This site on acetoacetate decarboxylase from Sordariomycetes poses a mixed chemical problem. Nonpolar side chains lie among arginines and loop backbone groups, so a binder has to cover greasy patches without stranding the polar atoms beside them.

Target: MLGFAYRVAVSQIRHLVPNVLELEDEPLMSTTVLDYGMSPVGAYKEFVHQVEVTYKNEKFMYSLILILDNEAAIFAGREQYGFPKVFGKADIQTTNGTRLVLANAQRPVGRTVFECEFIPDHRISSLPAAEKWGLNLRSIPQPCVGTSPAIQELIPTIMDWKFTEIWAGHGQITFPRRSAFDPWCGVDILRYEGSFFARGLAGELRCRGESFQV

Starting minibinder, 67 residues: SDLEELKQIKEYFKQFLKNPNVTQVQALQLYQQVTDYFLYKSPSEEADEVAEKMFELYLEFVEKRNS

Folding the sequences together gives this model.
Amino acid sequence: MLGFAYRVAVSQIRHLVPNVLELEDEPLMSTTVLDYGMSPVGAYKEFVHQVEVTYKNEKFMYSLILILDNEAAIFAGREQYGFPKVFGKADIQTTNGTRLVLANAQRPVGRTVFECEFIPDHRISSLPAAEKWGLNLRSIPQPCVGTSPAIQELIPTIMDWKFTEIWAGHGQITFPRRSAFDPWCGVDILRYEGSFFARGLAGELRCRGESFQV
Amino acid sequence: SDLEELKQIKEYFKQFLKNPNVTQVQALQLYQQVTDYFLYKSPSEEADEVAEKMFELYLEFVEKRNS
Repeated sequence: MLGFAYRVAVSQIRHLVPNVLELEDEPLMSTTVLDYGMSPVGAYKEFVHQVEVTYKNEKFMYSLILILDNEAAIFAGREQYGFPKVFGKADIQTTNGTRLVLANAQRPVGRTVFECEFIPDHRISSLPAAEKWGLNLRSIPQPCVGTSPAIQELIPTIMDWKFTEIWAGHGQITFPRRSAFDPWCGVDILRYEGSFFARGLAGELRCRGESFQV
Repeated sequence: SDLEELKQIKEYFKQFLKNPNVTQVQALQLYQQVTDYFLYKSPSEEADEVAEKMFELYLEFVEKRNS
């Protein structure tokens, strides 16, 4: 699991976030590449792109886009939890004899939309903001155009991670392509707030017993 | 052709955005579904240009609803 926290200008992200969700002037972004070595739907890698929002006086990490190549995980995540999962390829690589960690996301395969590099510096005992919930917009339209959606709700989620080691370090991210197909790439990084690499990934997805109707 | 299909869908999207009952969520969702479809069906420089025009229509829609 390789993750980056950084700040962007609200003007570059506001149009991708529902109006009911509050954004700071320089909202916090979280961009992560994961490797699920085992899951109920098999092994897969995932790109996760989120922005911090405030809703009802609580801070959440709102899901902008997730990119993966596991079809079962895409449909299940979209239908049950409102994760904005789309088909593509995520990859994370380490090499023997070096500390360099590389990751990317492609959509479709061969068309890179995200790249990053990371050099671990020191171990840490826990990830910052590990207790912050994610937030997804689950919207299921009715079959007729122009009617209200059948379901439109905000779903809080959290992943209970189990890591064997966590590294803080230095890295950078790049959005090598500005395209209307991937408008979430149209951000400029104002400053980094941290980066990390974690091993021994195990996670349990939980949701709250409540959602917010919107 | 695929490009002609995309241009026709852009016109449908333009008309869809004129409906006063359409929300930002619905507009963005349709935009993403259409662009996702064309990204995998017929990627080209010409398709990128049509997608850019569709995104401009979406941004104008959002701006009008926020004013």

The binder meets the target mainly through its second and third helices. All structures and outcomes here are computed predictions, untested by experiment. Each design is made from the current lead, initially the starting sequence.

## Design 1

When Asn21→Glu, Ser42→Asp and Phe55→Trp are modeled, the complex is stabilized, and all three carry forward. On helix 3, Trp55 keeps the contact with target Pro183 and trades His15 for Leu16. The larger ring may cover this nonpolar patch better, although its effect cannot be separated from the two loop mutations, which make no lasting contact.

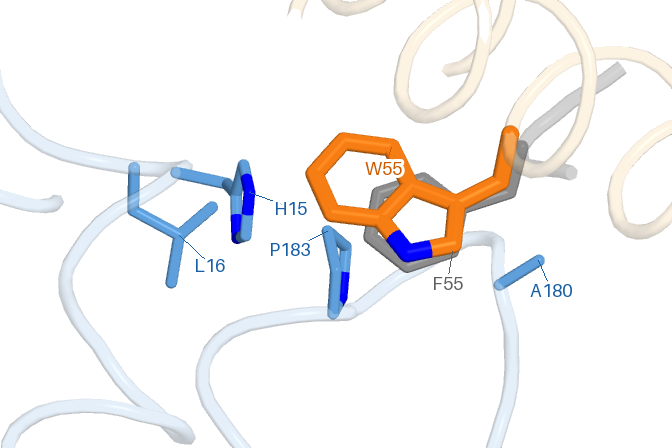
Phe55→Trp beside target His15, Leu16 and Pro183, with the old side chain gray, the new one orange and target residues blue. The close-ups each come from a single predicted structure, whose polar contacts are dashed; some don't hold up in repeat predictions, and the text doesn't count them.

## Design 2

The predicted effect of Leu6→Phe, Thr35→Val and Tyr40→Glu is to weaken binding greatly. On helix 2, Tyr40 lies against target Phe87 and Pro108 and hydrogen-bonds to the Phe87 backbone; glutamate does neither. That loss is the likeliest cause, since Val35 still meets target Phe181 and position 6 stays off the interface.

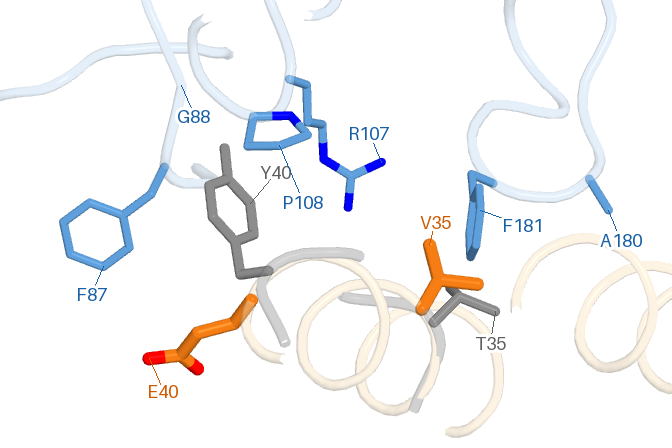
Tyr40→Glu and Thr35→Val with target Phe87, Pro108 and Phe181.

## Design 3

Phe38→Leu with Tyr40→Leu: binder likely far looser than the current lead. Leu38 on helix 2 gains firmer contact with target Phe181, but Leu40 loses Phe87 and Pro108. Hydrophobicity alone seems a poor substitute for tyrosine's reach, flat ring and hydroxyl.

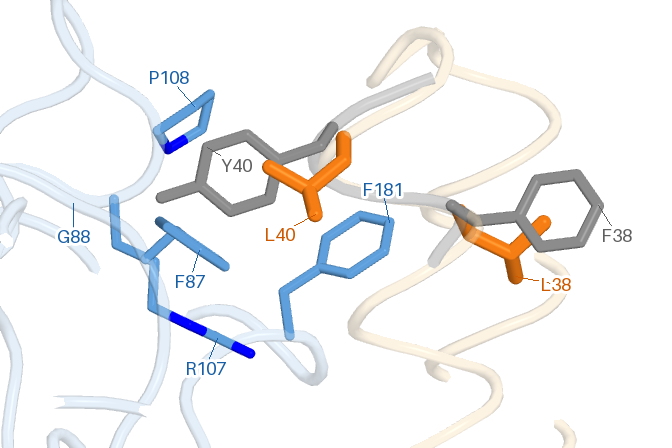
Tyr40→Leu and Phe38→Leu with target Phe87, Pro108 and Phe181.

## Design 4

The sequence containing Asp36→Leu and Leu59→Ser is predicted to bind much more loosely. In the lead, Asp36 on helix 2 forms a salt bridge with target Arg107, and Leu59 on helix 3 rests against His15. The variant cannot be placed reliably, so its contacts are unknown and either mutation could be responsible.

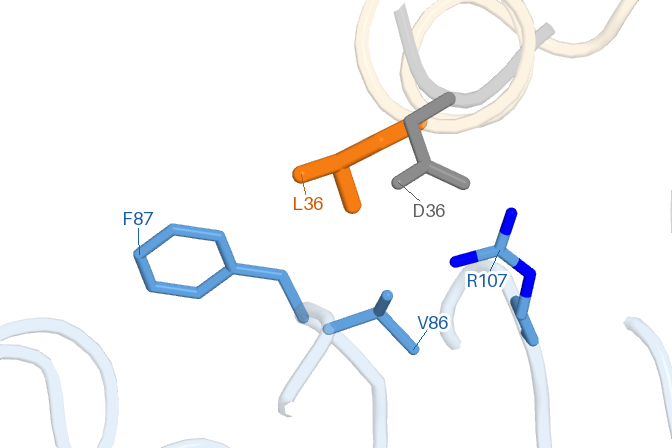
Asp36→Leu with target Val86, Phe87 and Arg107.

## Design 5

Given Glu21→Asn and Asp48→Glu, the variant is expected to roughly equal the current lead, which stays in place. On helix 3, Glu48 preserves the hydrogen bond to target Ser179 and the contact with Phe181, suggesting room for a longer acid. Loop position 21 remains away from the target.

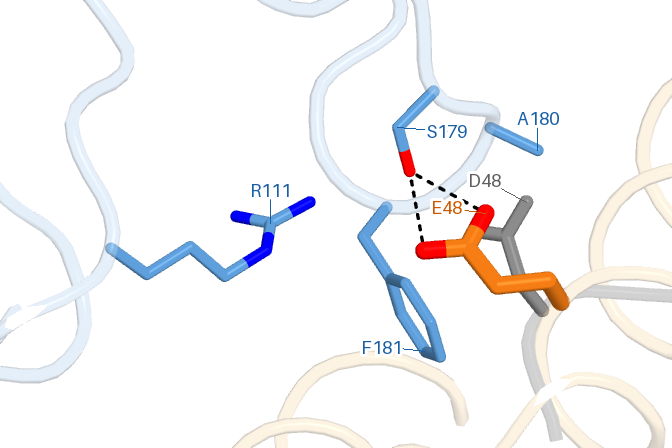
Asp48→Glu with target Arg111, Ser179 and Phe181.

## Design 6

Modeling Glu21→Asn, Tyr31→Ile and Asp36→Gln leaves the complex about as stable, and the lead is unchanged. Helix 2 loses both the Tyr31 hydrogen bond to the target Ala180 backbone and the salt bridge to Arg107. Gln36 instead touches target Val86, while binder Gln26 and Gln29 gain packing contacts. Either the lost bonds contribute little or the gains offset them.

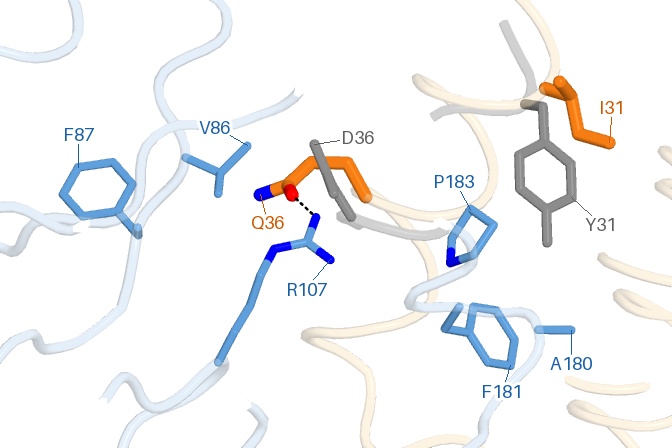
Asp36→Gln and Tyr31→Ile with target Val86, Arg107 and Ala180.

## Design 7

What Thr35→Trp and Trp55→Phe do to predicted binding is weaken it sharply. In the lead, Thr35 sits against target Phe181, and Trp55 covers Leu16 and Pro183. A bulky ring at 35 might crowd the interface while the smaller one at 55 covers less, but no dependable arrangement emerges to confirm this.

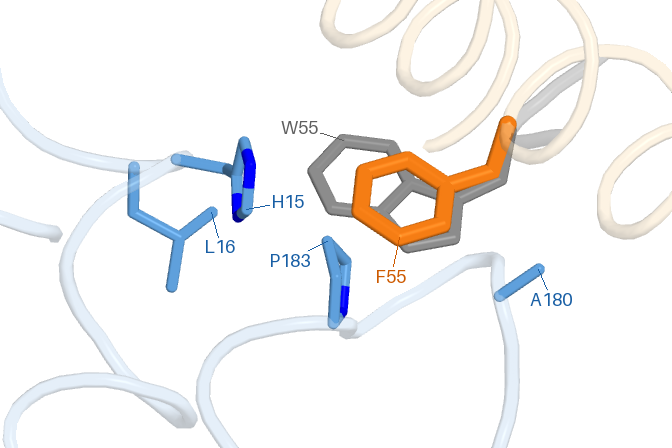
Trp55→Phe, laid onto the earlier design's pose, with target His15, Leu16 and Pro183.

## Design 8

Gln24→Tyr, Tyr40→Val and Glu52→Tyr: binder likely much looser than the current lead. In the lead, Gln24 on helix 2 hydrogen-bonds to the backbone of target Val17 and Asn19, while Glu52 on helix 3 only grazes Ala180. The variant's placement is uncertain, though removing both the Gln24 amide and the Tyr40 ring plausibly loosens both ends of helix 2.

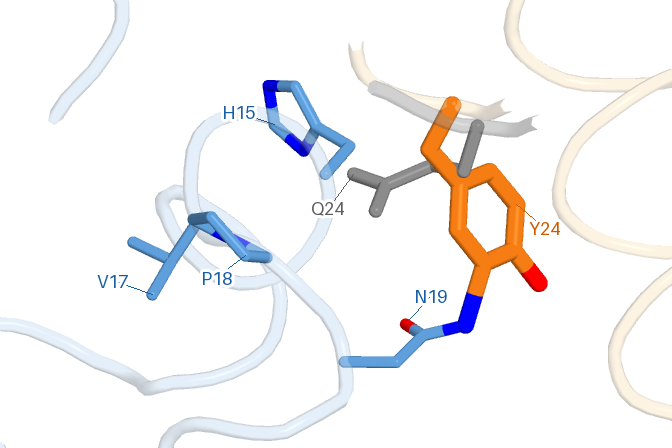
Gln24→Tyr with target Val17, Pro18 and Asn19.

## Design 9

The sequence with Phe16→Gln, Asp36→Trp and Leu39→Trp binds far more loosely in the model. Trp36 trades the salt bridge for contact with target Arg78 and Val86. Trp39, also on helix 2, keeps leucine's partners and adds a hydrogen bond to target Asp182; position 16 has no steady contact. However, binder Tyr40 loses its backbone bond and its contact with target Pro108, so the added bulk may displace a useful neighbor.

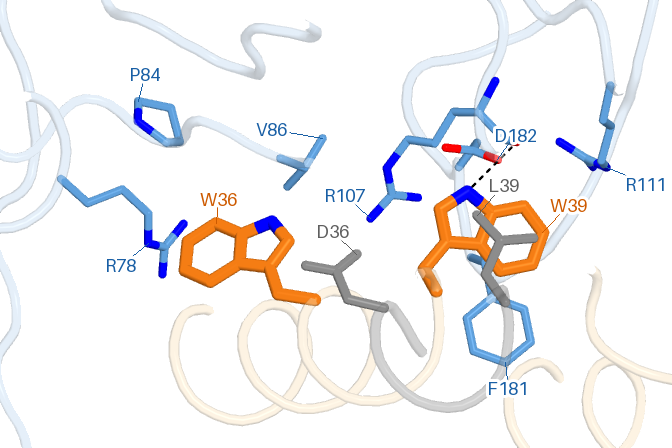
Leu39→Trp and Asp36→Trp with target Arg78, Val86, Arg107 and Asp182.

## Design 10

Given Val22→Arg and Asp48→Ala, the variant is expected to fall far short of the current lead. Alanine cannot make Asp48's hydrogen bond to target Ser179, and arginine might disturb the binder loop where Val22 sits clear of the target. Without a trustworthy bound structure, both explanations are tentative.

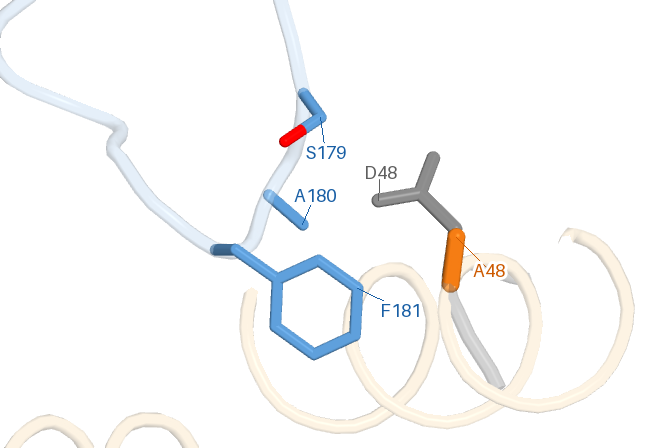
Asp48→Ala with target Ser179, Ala180 and Phe181.

## Design 11

When Gln29→Leu and Asp48→Glu are modeled, the complex is stabilized, and this becomes the current lead. On helix 2, Leu29 gives up a hydrogen bond to target Ser139 and now only brushes it. Glu48 retains target Ser179 and Phe181, and binder Phe38 also settles against Phe181. Glu48 brings no gain alongside Asn21 in design 5, which hints at a role for Leu29, but the contacts do not clearly explain the improvement.

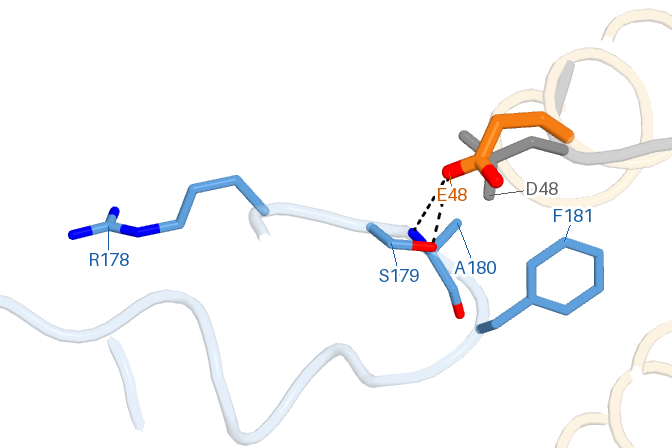
Asp48→Glu with target Arg178, Ser179 and Phe181.

## Design 12

Together, Tyr31→Phe, Tyr40→Glu and Trp55→Phe weaken predicted binding greatly. Phe31 touches target Pro183 but lacks the hydroxyl that bonds to the Ala180 backbone. Glu40 again makes no lasting contact, and Phe55 no longer reaches target Leu16. The loss at 31 may matter least, since design 6 tolerates isoleucine there.

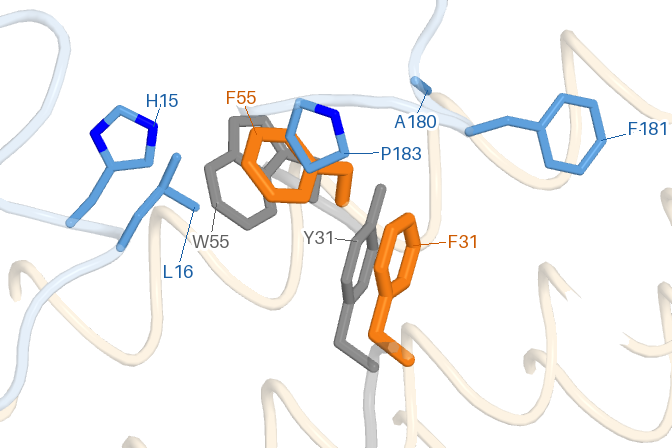
Trp55→Phe and Tyr31→Phe with target Leu16, Ala180 and Pro183.

## Design 13

Glu21→Gln, Leu39→Ala and Ala47→Ser: binder likely far looser than the current lead. Leu39 spans target Arg107, Pro108, Arg111 and Phe181, whereas alanine reaches only Phe181. Ser47 on helix 3 gains contact with that same ring, and position 21 still has no partner. An underfilled space at 39 is the simplest reading.

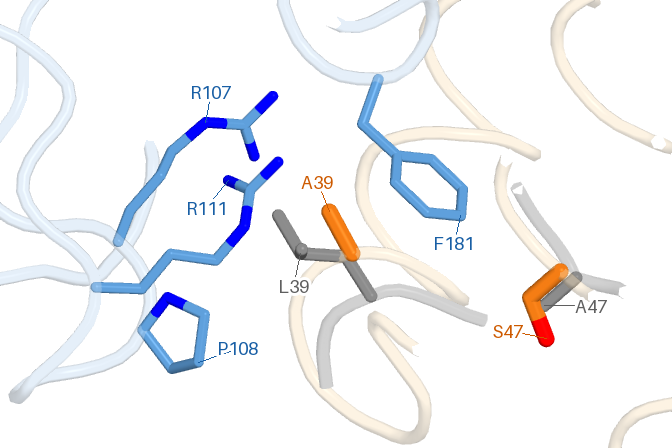
Leu39→Ala and Ala47→Ser with target Arg107, Pro108, Arg111 and Phe181.

## Design 14

The sequence containing Leu39→Ile, Pro43→Thr and Glu60→Lys is predicted to bind more tightly and becomes the current lead. Ile39 keeps all of leucine's partners, probably because a branched hydrocarbon suits both the rings and the arginines' aliphatic stems. Loop residue Thr43 lies against target Phe181, which proline only skims, while Lys60 on helix 3 stays off the interface. No single mutation can be credited.

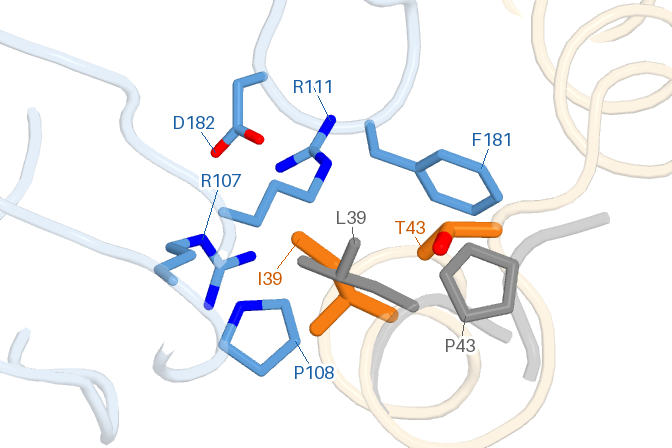
Leu39→Ile and Pro43→Thr with target Arg107, Pro108, Arg111 and Phe181.

## Design 15

With Tyr40→Ile and Tyr58→Asn, the variant is expected to fall well below the current lead. Ile40 loses target Phe87 and Pro108, and Asn58 on helix 3 loses His15. Each tyrosine combines packing with a hydrogen bond to target backbone, and both replacements appear too short to engage.

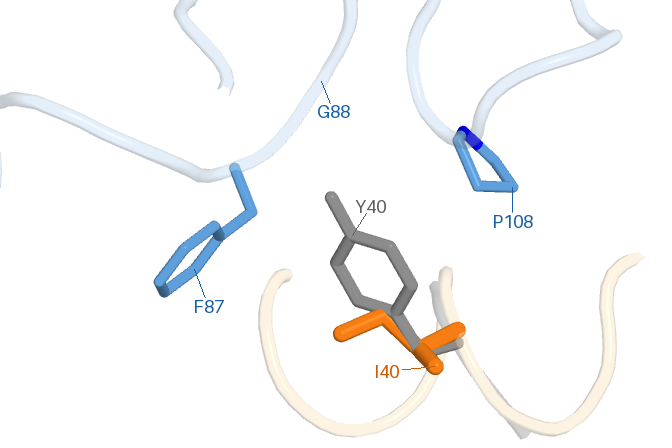
Tyr40→Ile with target Phe87, Gly88 and Pro108.

## Design 16

When Leu6→Asn, Ile39→Lys and Leu59→Phe are modeled, the complex is strongly destabilized. No reliable binding geometry results, so the reasons are conjectural. Lys39 would bring positive charge near target Arg107 and Arg111, Asn6 could unsettle helix 1, and Phe59 adds bulk where leucine meets target His15.

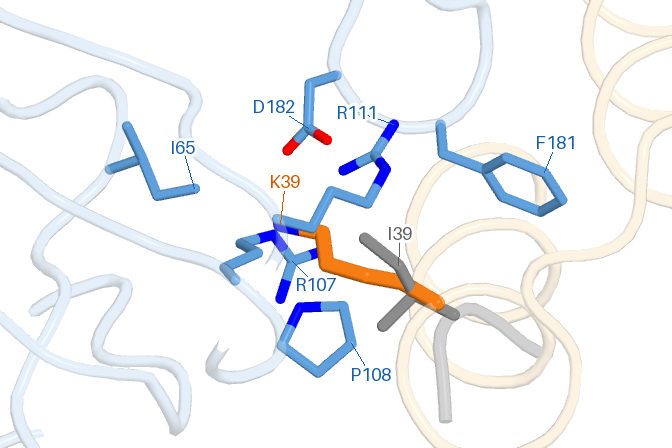
Ile39→Lys, laid onto the earlier design's pose, with target Arg107, Arg111 and Phe181.

## Design 17

The computed effect of Ile39→Leu, Asp42→Ser and Trp55→Phe is much weaker binding. All three restore starting residues. Here Leu39 misses target Arg111 and Phe55 misses Leu16, while position 42 grazes Phe181 either way. Thinner packing at two patches may explain the drop, though the shares cannot be separated.

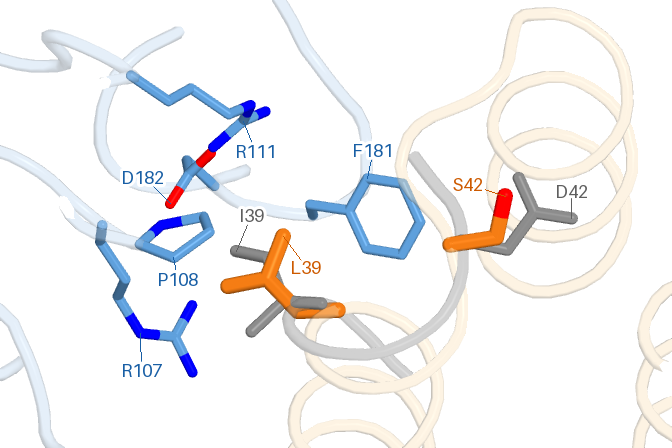
Ile39→Leu and Asp42→Ser with target Arg107, Arg111 and Phe181.

## Design 18

Leu29→Tyr, Glu48→Ala and Ala51→Ile: binder likely far looser than the current lead. Position 29 shifts from target Leu137 to Pro141, and Ala48 loses the hydrogen bonds to Ser179 and the Ala180 backbone. Ile51 on helix 3 touches target Ala180 as well as Phe181, but that extra contact apparently does not compensate.

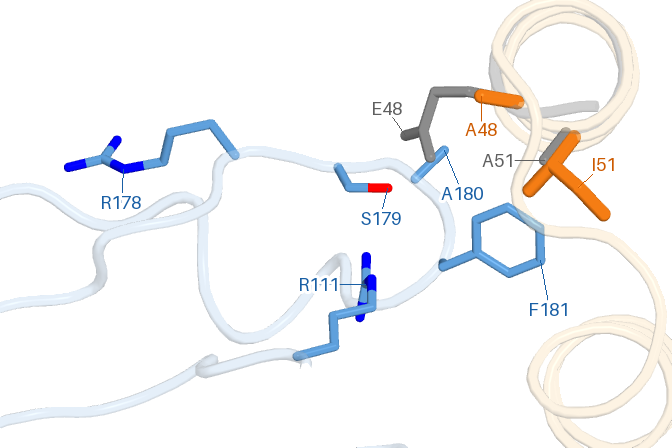
Glu48→Ala and Ala51→Ile with target Ser179, Ala180 and Phe181.

## What the target wants

The best sequence is design 14: SDLEELKQIKEYFKQFLKNPEVTQVQALLLYQQVTDYFIYKDTSEEAEEVAEKMWELYLKFVEKRNS

It carries Asn21→Glu, Gln29→Leu, Leu39→Ile, Ser42→Asp, Pro43→Thr, Asp48→Glu, Phe55→Trp and Glu60→Lys. It is predicted to bind far better than the start, through a confidently modeled interface.

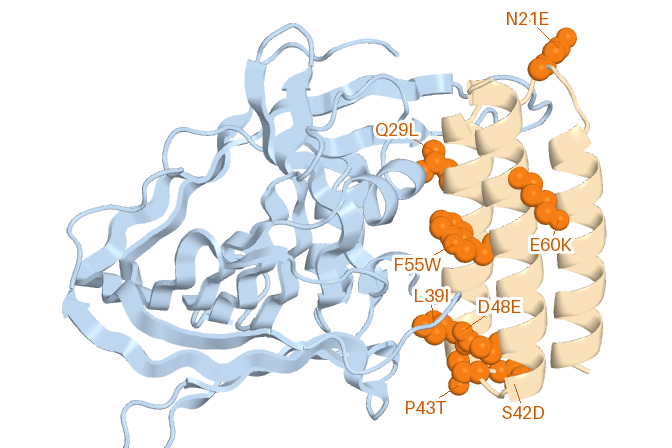
The final complex, with the target pale blue, the binder pale orange and side chains that differ from the start as orange spheres.

The predictions favor tyrosine at binder position 40 against target Phe87 and Pro108, a medium branched hydrophobe at 39 beside Arg107 and Arg111, tryptophan at 55 over Leu16 and Pro183, and an acid at 48 bonding to Ser179. The best design also surrounds target Phe181 with compact side chains at 35, 43, 47 and 51, sets Leu29 against target Leu137, and keeps Gln24 and Tyr58 bonded to target backbone. Positions 31 and 36 appear more negotiable, accepting isoleucine and glutamine together.

The predictions disfavor replacing Tyr40, shrinking 39, 48 or 55, putting positive charge at 39, and introducing tryptophan at 35, 36 or 39. Because every design combines mutations, each preference is an inference, firmest where it recurs, as it does for Tyr40.